# Side-chain changes in a minibinder against MoxR

The target is a MoxR protein, possibly a single domain of it. The site is a surface of helices and loops that mixes nonpolar side chains, charged groups and exposed backbone. Every structure here, and every gain, loss or tie, comes from computation rather than measurement.

Target sequence: MAMDTQTDRGVFVTLRDLVALEGLARHIPLRSARPVRTLVAGRRTSTTRGRGLAFEEMRQYQPGDDVRTIDWRATARSGKPFVRVYDEEKDRPVFLVVDQRANMFFGTRRSMKSVSAAETAALFAWRALGEGDRVGGIVLDDDDMDTIRPTRERAGVMRLLQTIVMRNNALAAEPRALAPSRLGNALEAVSRLAHHDHLIVVISDFDGNGPRTHDLLTQLANSNNIVAALVYDPFLLDLPSSGAIVAGAQGRQAELRFGVSSVREGVSRFASDRRSTVLEWRAKLGVFVLPISAAEETAPQLVRLLHRQTIQGARSP

Starting binder, 63 residues: MDIKNFYKLAQYKGNGKGGLLYYIDKKGKLKYLAFLQDPKDSDKFNVYEYDPKTKELTYIETI

The two are predicted to dock like this:
């Protein structure tokens, strides 16, 4: 009776909460989540159904082609009829990696990072479904991970959301052990499922990242579009860790300089280093990095962040 | 305090925020911290060091 699940407190998420995001998802500019990597790849071609933009392939008209698909501008430029090739079986599946490990169960303001991650996943899933794309994913915690194969069915999105809720609510129990390597395991599983032309959105604080994670992301980015949705709590970045507090040569502060007071500095440095490391993936790994604050409402934040990328081209915030 | 009571307080007090967090210090040592919302000031957090072997929390400071 007392404290079941309370989304107004931002500690846990319910299925109703995630379903309620469907209406807001229509404002997500999904095309903006695609990094410039498609242009750098050059020789790859892909198409997406619906209103989404996709890299189109042009080929010369052949008997049997539907004349309604002729691109008359390309025909006028070349003097030969060309068609826009939309692979009816080729789509842009959206594959979500949703981190619900114990380290995600942390938040100081609006919500736990685990809640922000769940909301982010739901918004992407609903938007992809509305665009006619297949959507699926992996939901991981410290004990296990669940795979939901991409489908165009609403029932598939519901299965994904139900799985997220289950793992999110399981965070109510104390963790048996932290599993930092599990993010890498999830990315390995993605590499066996998402061979090419997927939009892969990794929604995590990226705890446990390292050379293995970087190699896997690099591999995936060669043939897919990767979004690293870095979920963070801004309180950890804004801790007063500056040396100004301990910079004085005052006697009461000498012990703090040699380690006793370094916890605050250590946390802030670790959080800042994590953010810097992930942001560098834009240049080093060719992934799109999307910093998601757990202190802000998720849907307006996503719209703002993704809209900025669309207007400014490839510029990062 | 122990980690079990920490989770109980964080989850059942209604406005409690915080959580368990780890970082690697400058010597490369893994450290665990627990943040529990201060009952006297909801904008502040009591920070504890967590020992995963003993499951004990030791108060460090309020931030």
């Amino acid at each position: 009776m007392a404290m079941d699940t309370q989304t107004d407190r931002g500690v846990f998420v319910t299925l109703r909460d995630l379903v309620a995001l469907e209406g807001l998802a229509r404002h997500i500019p999904l095309r903006s989540a695609r990094p410039v990597r498609t242009l750098v790849a050059g020789r790859r071609t892909s198409t997406t159904r619906g209103r989404g933009l996709a890299f189109e392939e042009m080929r010369q008209y052949q008997p049997g082609d539907d004349v309604r698909t002729i691109d008359w501008r390309a025909t006028a430029r070349s003097g030969k009829p060309f068609v826009r090739v939309y692979d009816e079986e080729k789509d842009r599946p959206v594959f979500l990696v949703v981190d619900q490990r114990a380290n995600m169960f942390f938040g100081t303001r609006r919500s736990m990072k685990s809640v922000s991650a769940a909301e982010t996943a739901a918004l992407f899933a609903w938007r992809a479904l509305g665009e006619g794309d297949r959507v699926g994913g992996i939901v991981l915690d410290d004990d296990d991970m669940d795979t939901i194969r991409p489908t165009r069915e609403r029932a598939g999105v519901m299965r994904l959301l139900q799985t997220i809720v289950m793992r999110n609510n399981a965070l109510a129990a104390e963790p048996r052990a932290l599993a930092p390597s599990r993010l890498g395991n999830a990315l390995e599983a993605v590499s066996r499922l998402a061979h090419h032309d997927h939009l892969i959105v990794v929604i995590s604080d990226f705890d446990g990242n390292g050379p293995r994670t970087h190699d896997l992301l690099t591999q995936l980015a060669n043939s897919n579009n990767i979004v690293a949705a870095l979920v963070y709590d801004p309180f950890l970045l804004d801790l007063p860790s500056s040396g100004a507090i301990v910079a004085g040569a005052q006697g009461r502060q000498a012990e703090l300089r040699f380690g006793v007071s370094s916890v605050r500095e250590g946390v802030s440095r670790f959080a800042s280093d994590r953010r810097s490391t992930v942001l560098e993936w834009r240049a080093k790994l060719g992934v799109f990095v999307l910093p998601i604050s757990a202190a802000e409402e998720t849907a307006p934040q996503l719209v703002r962040l993704l809209h900025r990328q669309t207007i400014q081209g490839a510029r990062s915030p | 305090m122990d980690i079990k009571n920490f989770y109980k307080l964080a989850q059942y007090k209604g406005n409690g925020k915080g959580g368990l967090l780890y970082y690697i210090d400058k010597k490369g040592k893994l450290k665990y911290l627990a943040f529990l919302q201060d009952p006297k000031d909801s904008d502040k957090f009591n920070v504890y060091e967590y020992d995963p072997k003993t499951k004990e929390l030791t108060y460090i400071e309020t931030i």

The starting binder lays a helix, a loop and four strands against the site, and is the first running best. Residues given by three-letter name are the target's unless marked as the binder's, and all changes are made in the binder.

## 1. Positions 7 and 35

This variant changes tyrosine 7 to lysine and phenylalanine 35 to valine. The helical tyrosine rests on Phe105, Glu174 and Pro175, and the phenylalanine, in strand 2, on Phe106, Phe235 and Leu236.

Against the running best, the pair is predicted to leave a far poorer binder, and it is dropped. No reliable pose emerges. Removing both rings probably costs too much nonpolar contact.

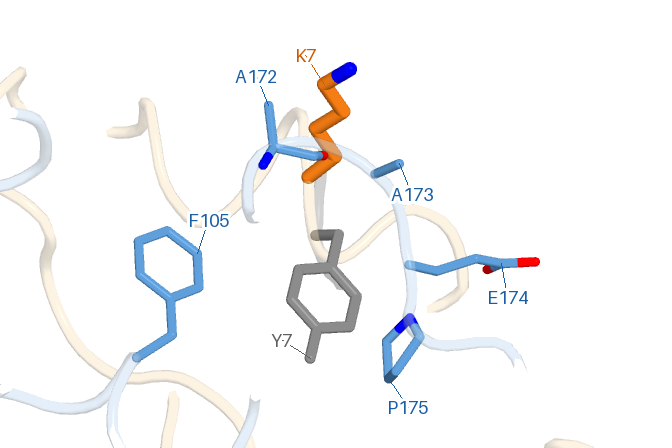
Tyrosine 7 (gray) to lysine (orange), laid onto the earlier pose, with target Phe105, Glu174 and Pro175 (blue). The close-ups each come from a single predicted structure, whose polar contacts are dashed; the text follows the consensus of the predictions, so the two can differ.

## 2. Positions 2, 6 and 18

The changes are aspartate 2 to asparagine, phenylalanine 6 to leucine and glycine 18 to leucine. Only the glycine, in the loop, has a steady contact, a backbone hydrogen bond with Gly107.

Carrying these, the binder is predicted to bind worse than the running best, which stands. The leucine at 18 merely grazes Phe105 and Met112, and the Gly107 bond disappears. A side chain here may obstruct the backbones' close approach.

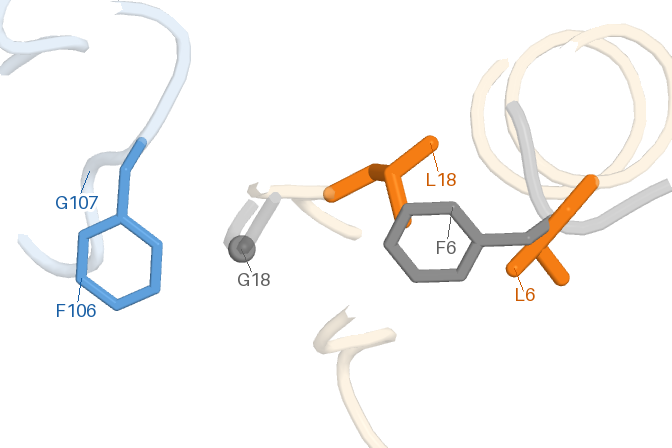
Glycine 18 to leucine and phenylalanine 6 to leucine, with Phe106 and Gly107.

## 3. Positions 16, 22 and 61

Here the changes are glycine 16 to proline, tyrosine 22 to glutamine and glutamate 61 to arginine. The loop glycine brushes Val11. The tyrosine, in strand 1, contacts Asn103 and Leu178 and hydrogen-bonds to Asp207, while the glutamate, in strand 4, forms a salt bridge with Arg264.

It would seem that the set leaves predicted affinity higher, and it becomes the running best. The pose shifts. Proline nestles against Gly10, Gly107 and Arg109 through Met112, glutamine hydrogen-bonds to Asn103 and the backbone of Arg176 and Leu178, and arginine lies on Val260 and Val263. Proline may also stiffen the loop, but no change can be credited alone.

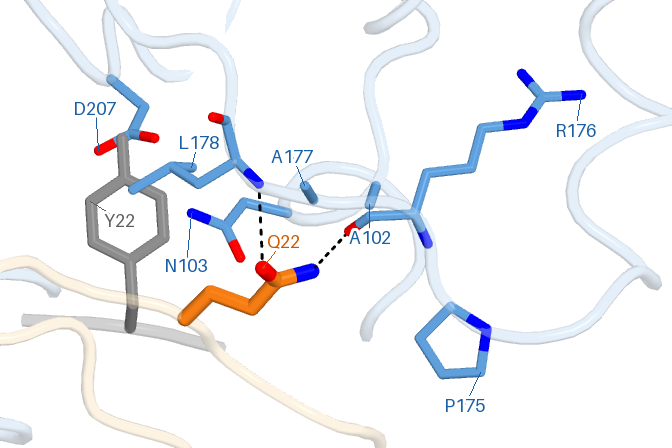
Tyrosine 22 to glutamine, with Asn103, Arg176, Leu178 and Asp207.

## 4. Positions 21 and 43

The variant changes leucine 21 to isoleucine and aspartate 43 to lysine. The leucine, in strand 1, lies against Phe106 and Phe270, and the loop aspartate grazes Phe235.

In silico, the pair should lower affinity, and it is set aside. Isoleucine keeps Phe106 but trades Phe270 for Val267, and lysine finds no steady partner. Branching beside the backbone may fit position 21 poorly.

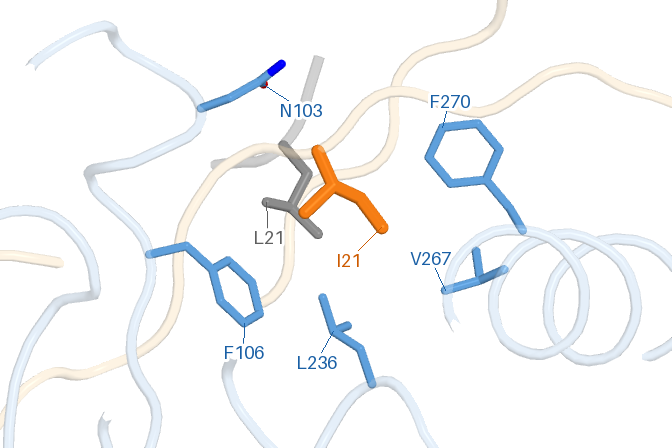
Leucine 21 to isoleucine, with Phe106, Val267 and Phe270.

## 5. Positions 18 and 35

The changes are glycine 18 to glutamate and phenylalanine 35 to glutamine. The glycine bonds with Gly107, and the ring contacts Phe106, Leu236 and Val267.

Against the running best, the result is predicted to be a much poorer binder, and it is discarded. It cannot be placed with confidence. Glutamate may crowd the loop, and glutamine probably replaces a ring poorly among nonpolar neighbors.

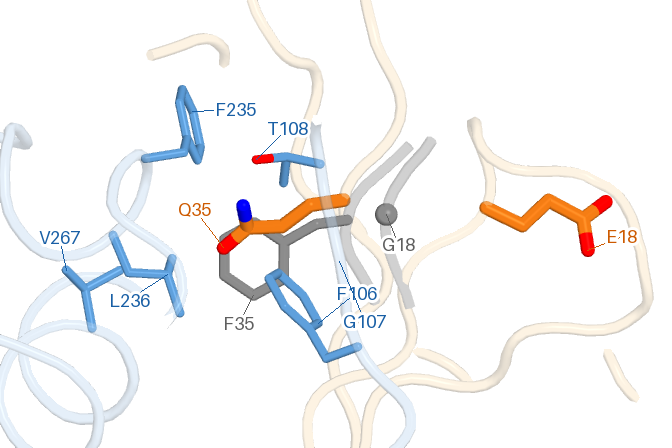
Phenylalanine 35 to glutamine and glycine 18 to glutamate, laid onto the earlier pose, with Phe106, Gly107 and Leu236.

## 6. Positions 15 and 61

This variant changes asparagine 15 to lysine and arginine 61 to leucine. The loop asparagine brushes Val11, and the arginine lies on Val260 and Val263.

With both changes, the binder is expected to bind better than the running best, and replaces it. The new residues keep the same partners, while binder Tyr23 and Ile24 gain hydrogen bonds to Ser262 and Arg269, respectively. Leucine plausibly suits two valines better than a charged side chain does.

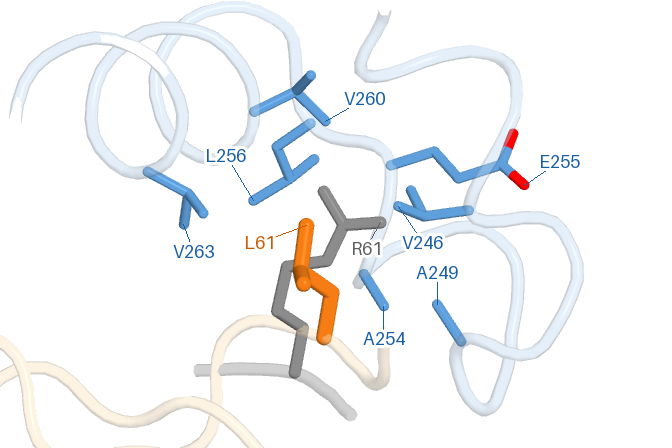
Arginine 61 to leucine, with Val260 and Val263.

## 7. Positions 21, 22 and 60

The changes are leucine 21 to glutamine, glutamine 22 to methionine and isoleucine 60 to serine. The leucine contacts Phe106 and Phe270, the glutamine bonds to Asn103, Arg176 and Leu178, and the isoleucine, in strand 4, touches Gly259 and Val263.

The three together appear to raise predicted affinity, and the variant is carried forward. Glutamine 21 keeps both rings, adds Leu236, and hydrogen-bonds to Lys113, Arg274 and the Asn103 backbone. Methionine retains the backbone bond to Asn103 and lies against Pro180 and Asp207, while serine keeps Val263. The amide at 21 may satisfy polar groups that leucine cannot, though its share is not isolated.

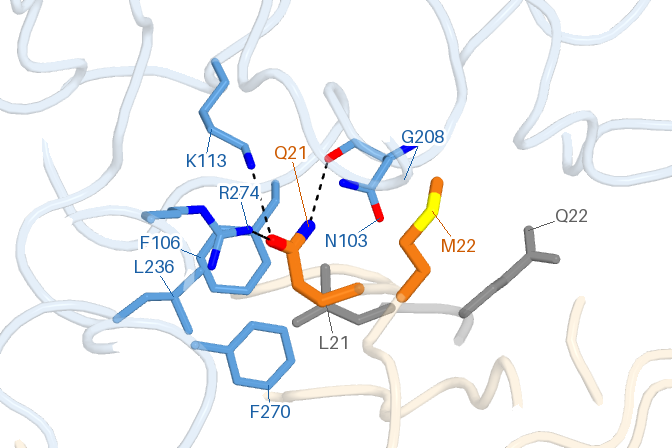
Glutamine 22 to methionine and leucine 21 to glutamine, with Asn103, Phe106, Lys113 and Arg274.

## 8. Positions 15, 19 and 22

Here the changes are lysine 15 to isoleucine, glycine 19 to aspartate and methionine 22 to arginine. The lysine grazes Val11, the glycine brushes Phe105 and Phe106, and the methionine contacts Asn103, Pro180 and Asp207.

In silico, the set should lower affinity sharply, and it is dropped. No dependable pose is found. Charges beside the two rings or in methionine's niche may be hard to accommodate.

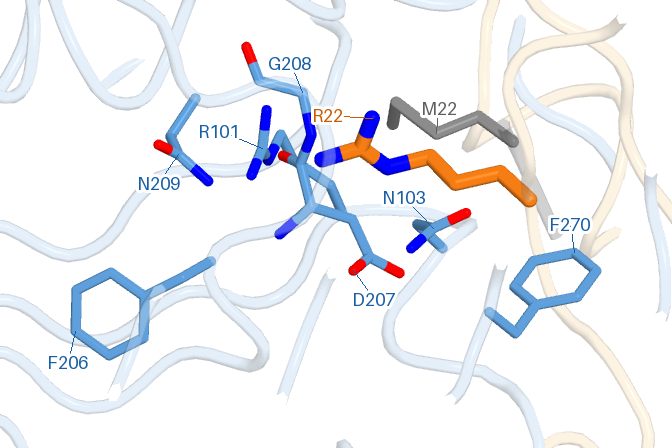
Methionine 22 to arginine, laid onto the earlier pose, with Asn103 and Asp207.

## 9. Positions 17, 18 and 33

The variant changes lysine 17 to proline, glycine 18 to leucine and leucine 33 to phenylalanine. The lysine skims Gly107 and Met112, the glycine bonds with Gly107, and the leucine, in strand 2, meets Val263, Val267 and Phe270.

Against the running best, these are predicted to leave a far poorer binder, and none is kept. The pose is uncertain. Loop distortion or crowding at 33 could be responsible.

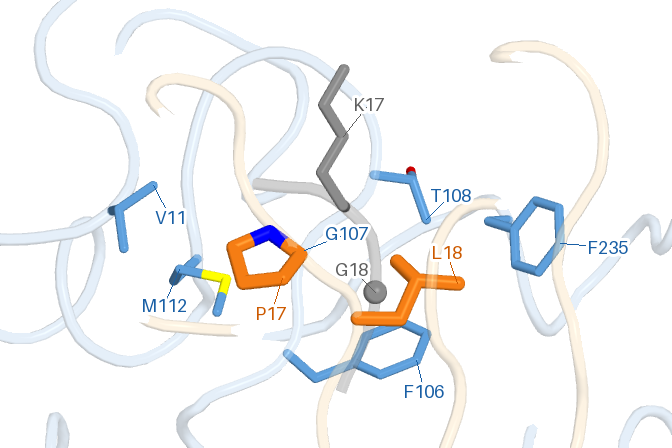
Glycine 18 to leucine and lysine 17 to proline, with Gly107 and Met112.

## 10. Positions 7 and 20

The changes are tyrosine 7 to leucine and leucine 20 to threonine. The tyrosine spans Phe105, Ala173 and Glu174, and the leucine, in strand 1, rests on Leu178.

Carrying the pair, the binder is predicted to bind much worse than the running best, which remains. Leucine 7 reaches only Phe105, and threonine exchanges Leu178 for a hydrogen bond to the Ala102 backbone. That bond probably cannot repay the lost packing.

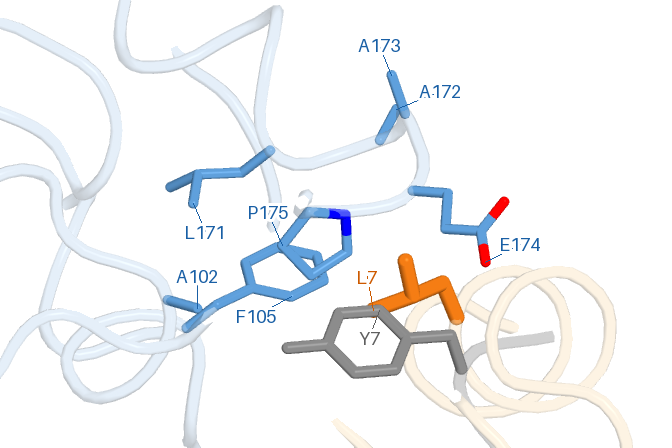
Tyrosine 7 to leucine, with Phe105, Ala173 and Glu174.

## 11. Positions 7, 25 and 45

This variant changes tyrosine 7 to histidine, aspartate 25 to glutamate and phenylalanine 45 to valine. The tyrosine covers Phe105, Ala173 and Glu174, the aspartate grazes Arg269, and the phenylalanine, in strand 3, contacts Thr108 and Phe235.

It would seem that predicted affinity ends far lower, so the variant is set aside. It has no trustworthy pose. Shrinking two aromatic side chains may leave too little contact.

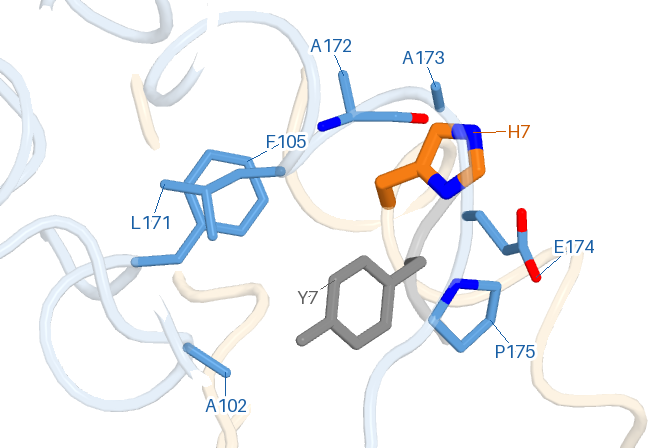
Tyrosine 7 to histidine, with Phe105, Ala173 and Glu174.

## 12. Positions 14 and 18

The changes are glycine 14 to glutamate and glycine 18 to leucine, both in the loop. The first brushes Thr7, Asp8 and Val11, and the second bonds with Gly107.

In silico, the pair should reduce affinity greatly, and it is discarded. Glutamate makes no steady contact, and leucine gains Phe105 but loses the Gly107 bond. As in variant 2, the loop seems to need glycine's small size or flexibility.

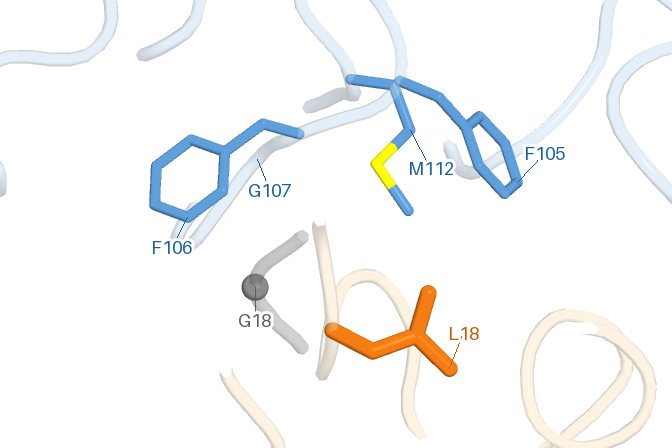
Glycine 18 to leucine, with Phe105 and Gly107.

## 13. Positions 14, 20 and 59

Here the changes are glycine 14 to alanine, leucine 20 to phenylalanine and tyrosine 59 to asparagine. The glycine skims Thr7, Asp8 and Val11, the leucine touches Leu178, and the tyrosine has no steady partner.

Against the running best, the set is predicted to give a much poorer binder, and it is dropped. Alanine meets Asp8, phenylalanine adds Ala102 and a backbone bond with Phe105, and asparagine grazes Ala254. Binder Gln11 loses Phe105 and binder Met22 loses Pro180, but the contacts do not explain so large a fall.

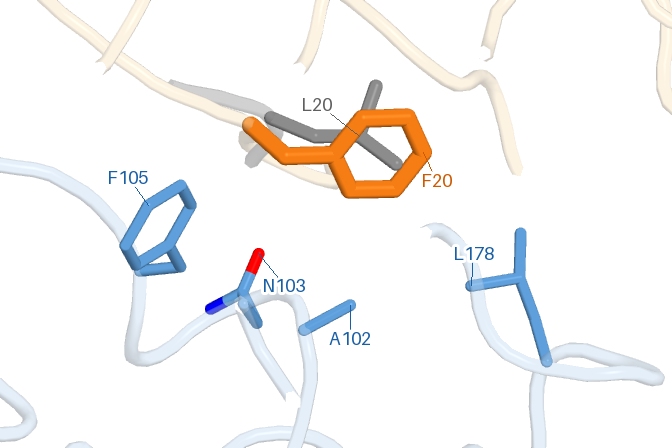
Leucine 20 to phenylalanine, with Ala102, Phe105 and Leu178.

## 14. Positions 26 and 33

The variant changes lysine 26 to glutamine and leucine 33 to valine. The loop lysine forms a salt bridge with Glu265, and the leucine contacts Val263, Val267 and Phe270.

With these, the binder is expected to bind about like the running best, which is retained. Glutamine's backbone hydrogen-bonds to Glu265, and valine keeps only Phe270. The salt bridge and leucine's extra reach appear dispensable.

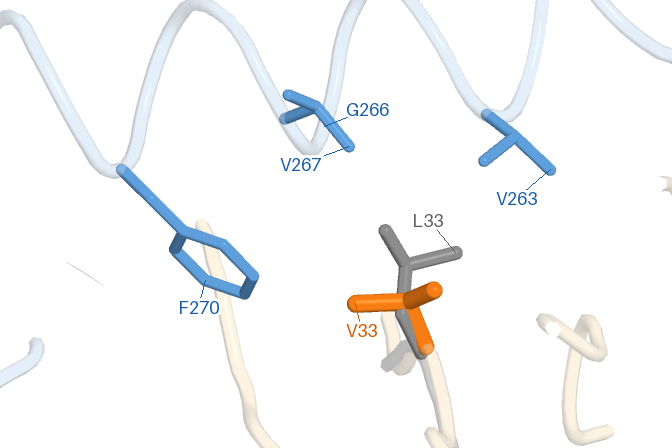
Leucine 33 to valine, with Val263, Val267 and Phe270.

## 15. Positions 16, 20 and 25

The changes are proline 16 to arginine, leucine 20 to arginine and aspartate 25 to proline. The proline sits against Val11, Gly107, Ser111 and Met112, the leucine touches Leu178, and the aspartate grazes Arg269.

The set seems to leave predicted affinity far lower, and is not kept. No convincing pose results. Arginines may fit these close contacts badly, and proline may disrupt strand 1.

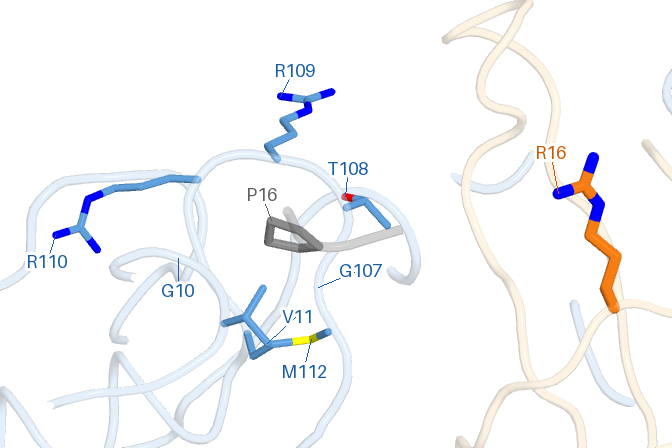
Proline 16 to arginine, laid onto the earlier pose, with Val11, Gly107 and Met112.

## 16. Positions 14, 15 and 21

This variant changes glycine 14 to methionine, lysine 15 to methionine and glutamine 21 to isoleucine. The first two brush Val11, the glycine also Thr7 and Asp8. The glutamine lies among Phe106, Leu236 and Phe270 and bonds to Asn103, Lys113 and Arg274.

In silico, these should lower affinity steeply, and they are dropped. The model settles on no reliable pose. Isoleucine cannot make glutamine's side-chain hydrogen bonds, and bulk at 14 may add to the cost.

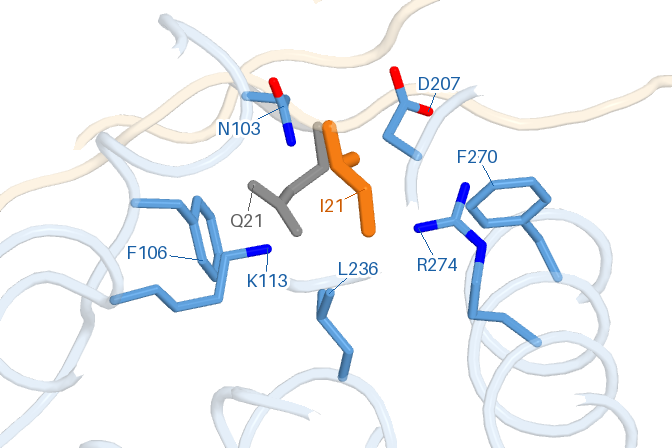
Glutamine 21 to isoleucine, with Asn103, Lys113, Phe270 and Arg274.

## 17. Positions 7, 17 and 49

The changes are tyrosine 7 to asparagine, lysine 17 to glutamine and glutamate 49 to leucine. The tyrosine spans Phe105, Ala173 and Glu174, the lysine skims Gly107 and Met112, and the glutamate, in strand 3, touches Val263.

Against the running best, the set is predicted to leave a far poorer binder, and it is discarded. Asparagine contacts Ala172 and bonds to the Ala173 backbone but loses Phe105 and Glu174. Glutamine only grazes Gly107, and leucine Val263. Tyrosine's broad ring is again probably missed.

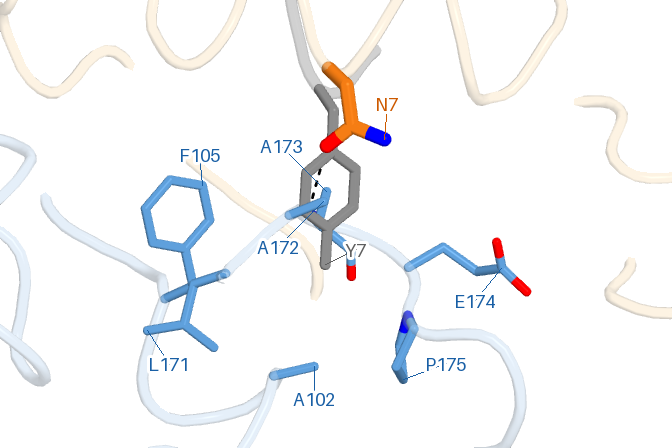
Tyrosine 7 to asparagine, with Phe105, Ala172, Ala173 and Glu174.

## What the target wants

The overall best is variant 7, which builds on variants 3 and 6. It is predicted to bind far better than the start, with a confidently modelled interface.

Final binder: MDIKNFYKLAQYKGKPKGGLQMYIDKKGKLKYLAFLQDPKDSDKFNVYEYDPKTKELTYSLTI

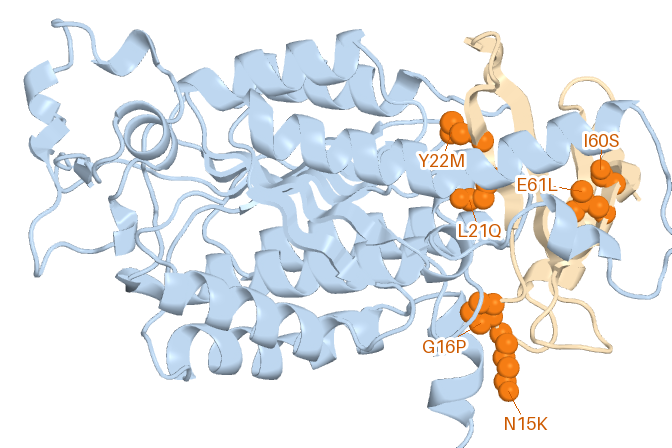
The final complex, with the target pale blue, the binder pale orange and side chains that differ from the start as orange spheres.

Every variant combines changes, so preferences at single positions are inferences. The predictions favor large aromatic side chains on the binder: Tyr7 against target Phe105, Phe35 against target Phe106, Phe235 and Leu236, and, less tested, Phe45 against target Thr108 and Phe235. In the loop they favor binder Pro16 for compact packing and binder Gly18 for its backbone bond with target Gly107.

In strand 1, the favored binder residues are Leu20 against target Leu178, Gln21 reaching past nonpolar neighbors to target Asn103, Lys113 and Arg274, and the flexible, uncharged Met22 beside target Pro180. Binder Leu61 offers a nonpolar partner for target Val263, while positions 26 and 33 seem more tolerant.

The predictions argue against smaller replacements for the three rings, side chains at glycines 14 and 18, isoleucine at 21, and added charge at 16, 19, 20 or 22. New hydrogen bonds at 7 or 20 do not appear to make up for disturbed packing.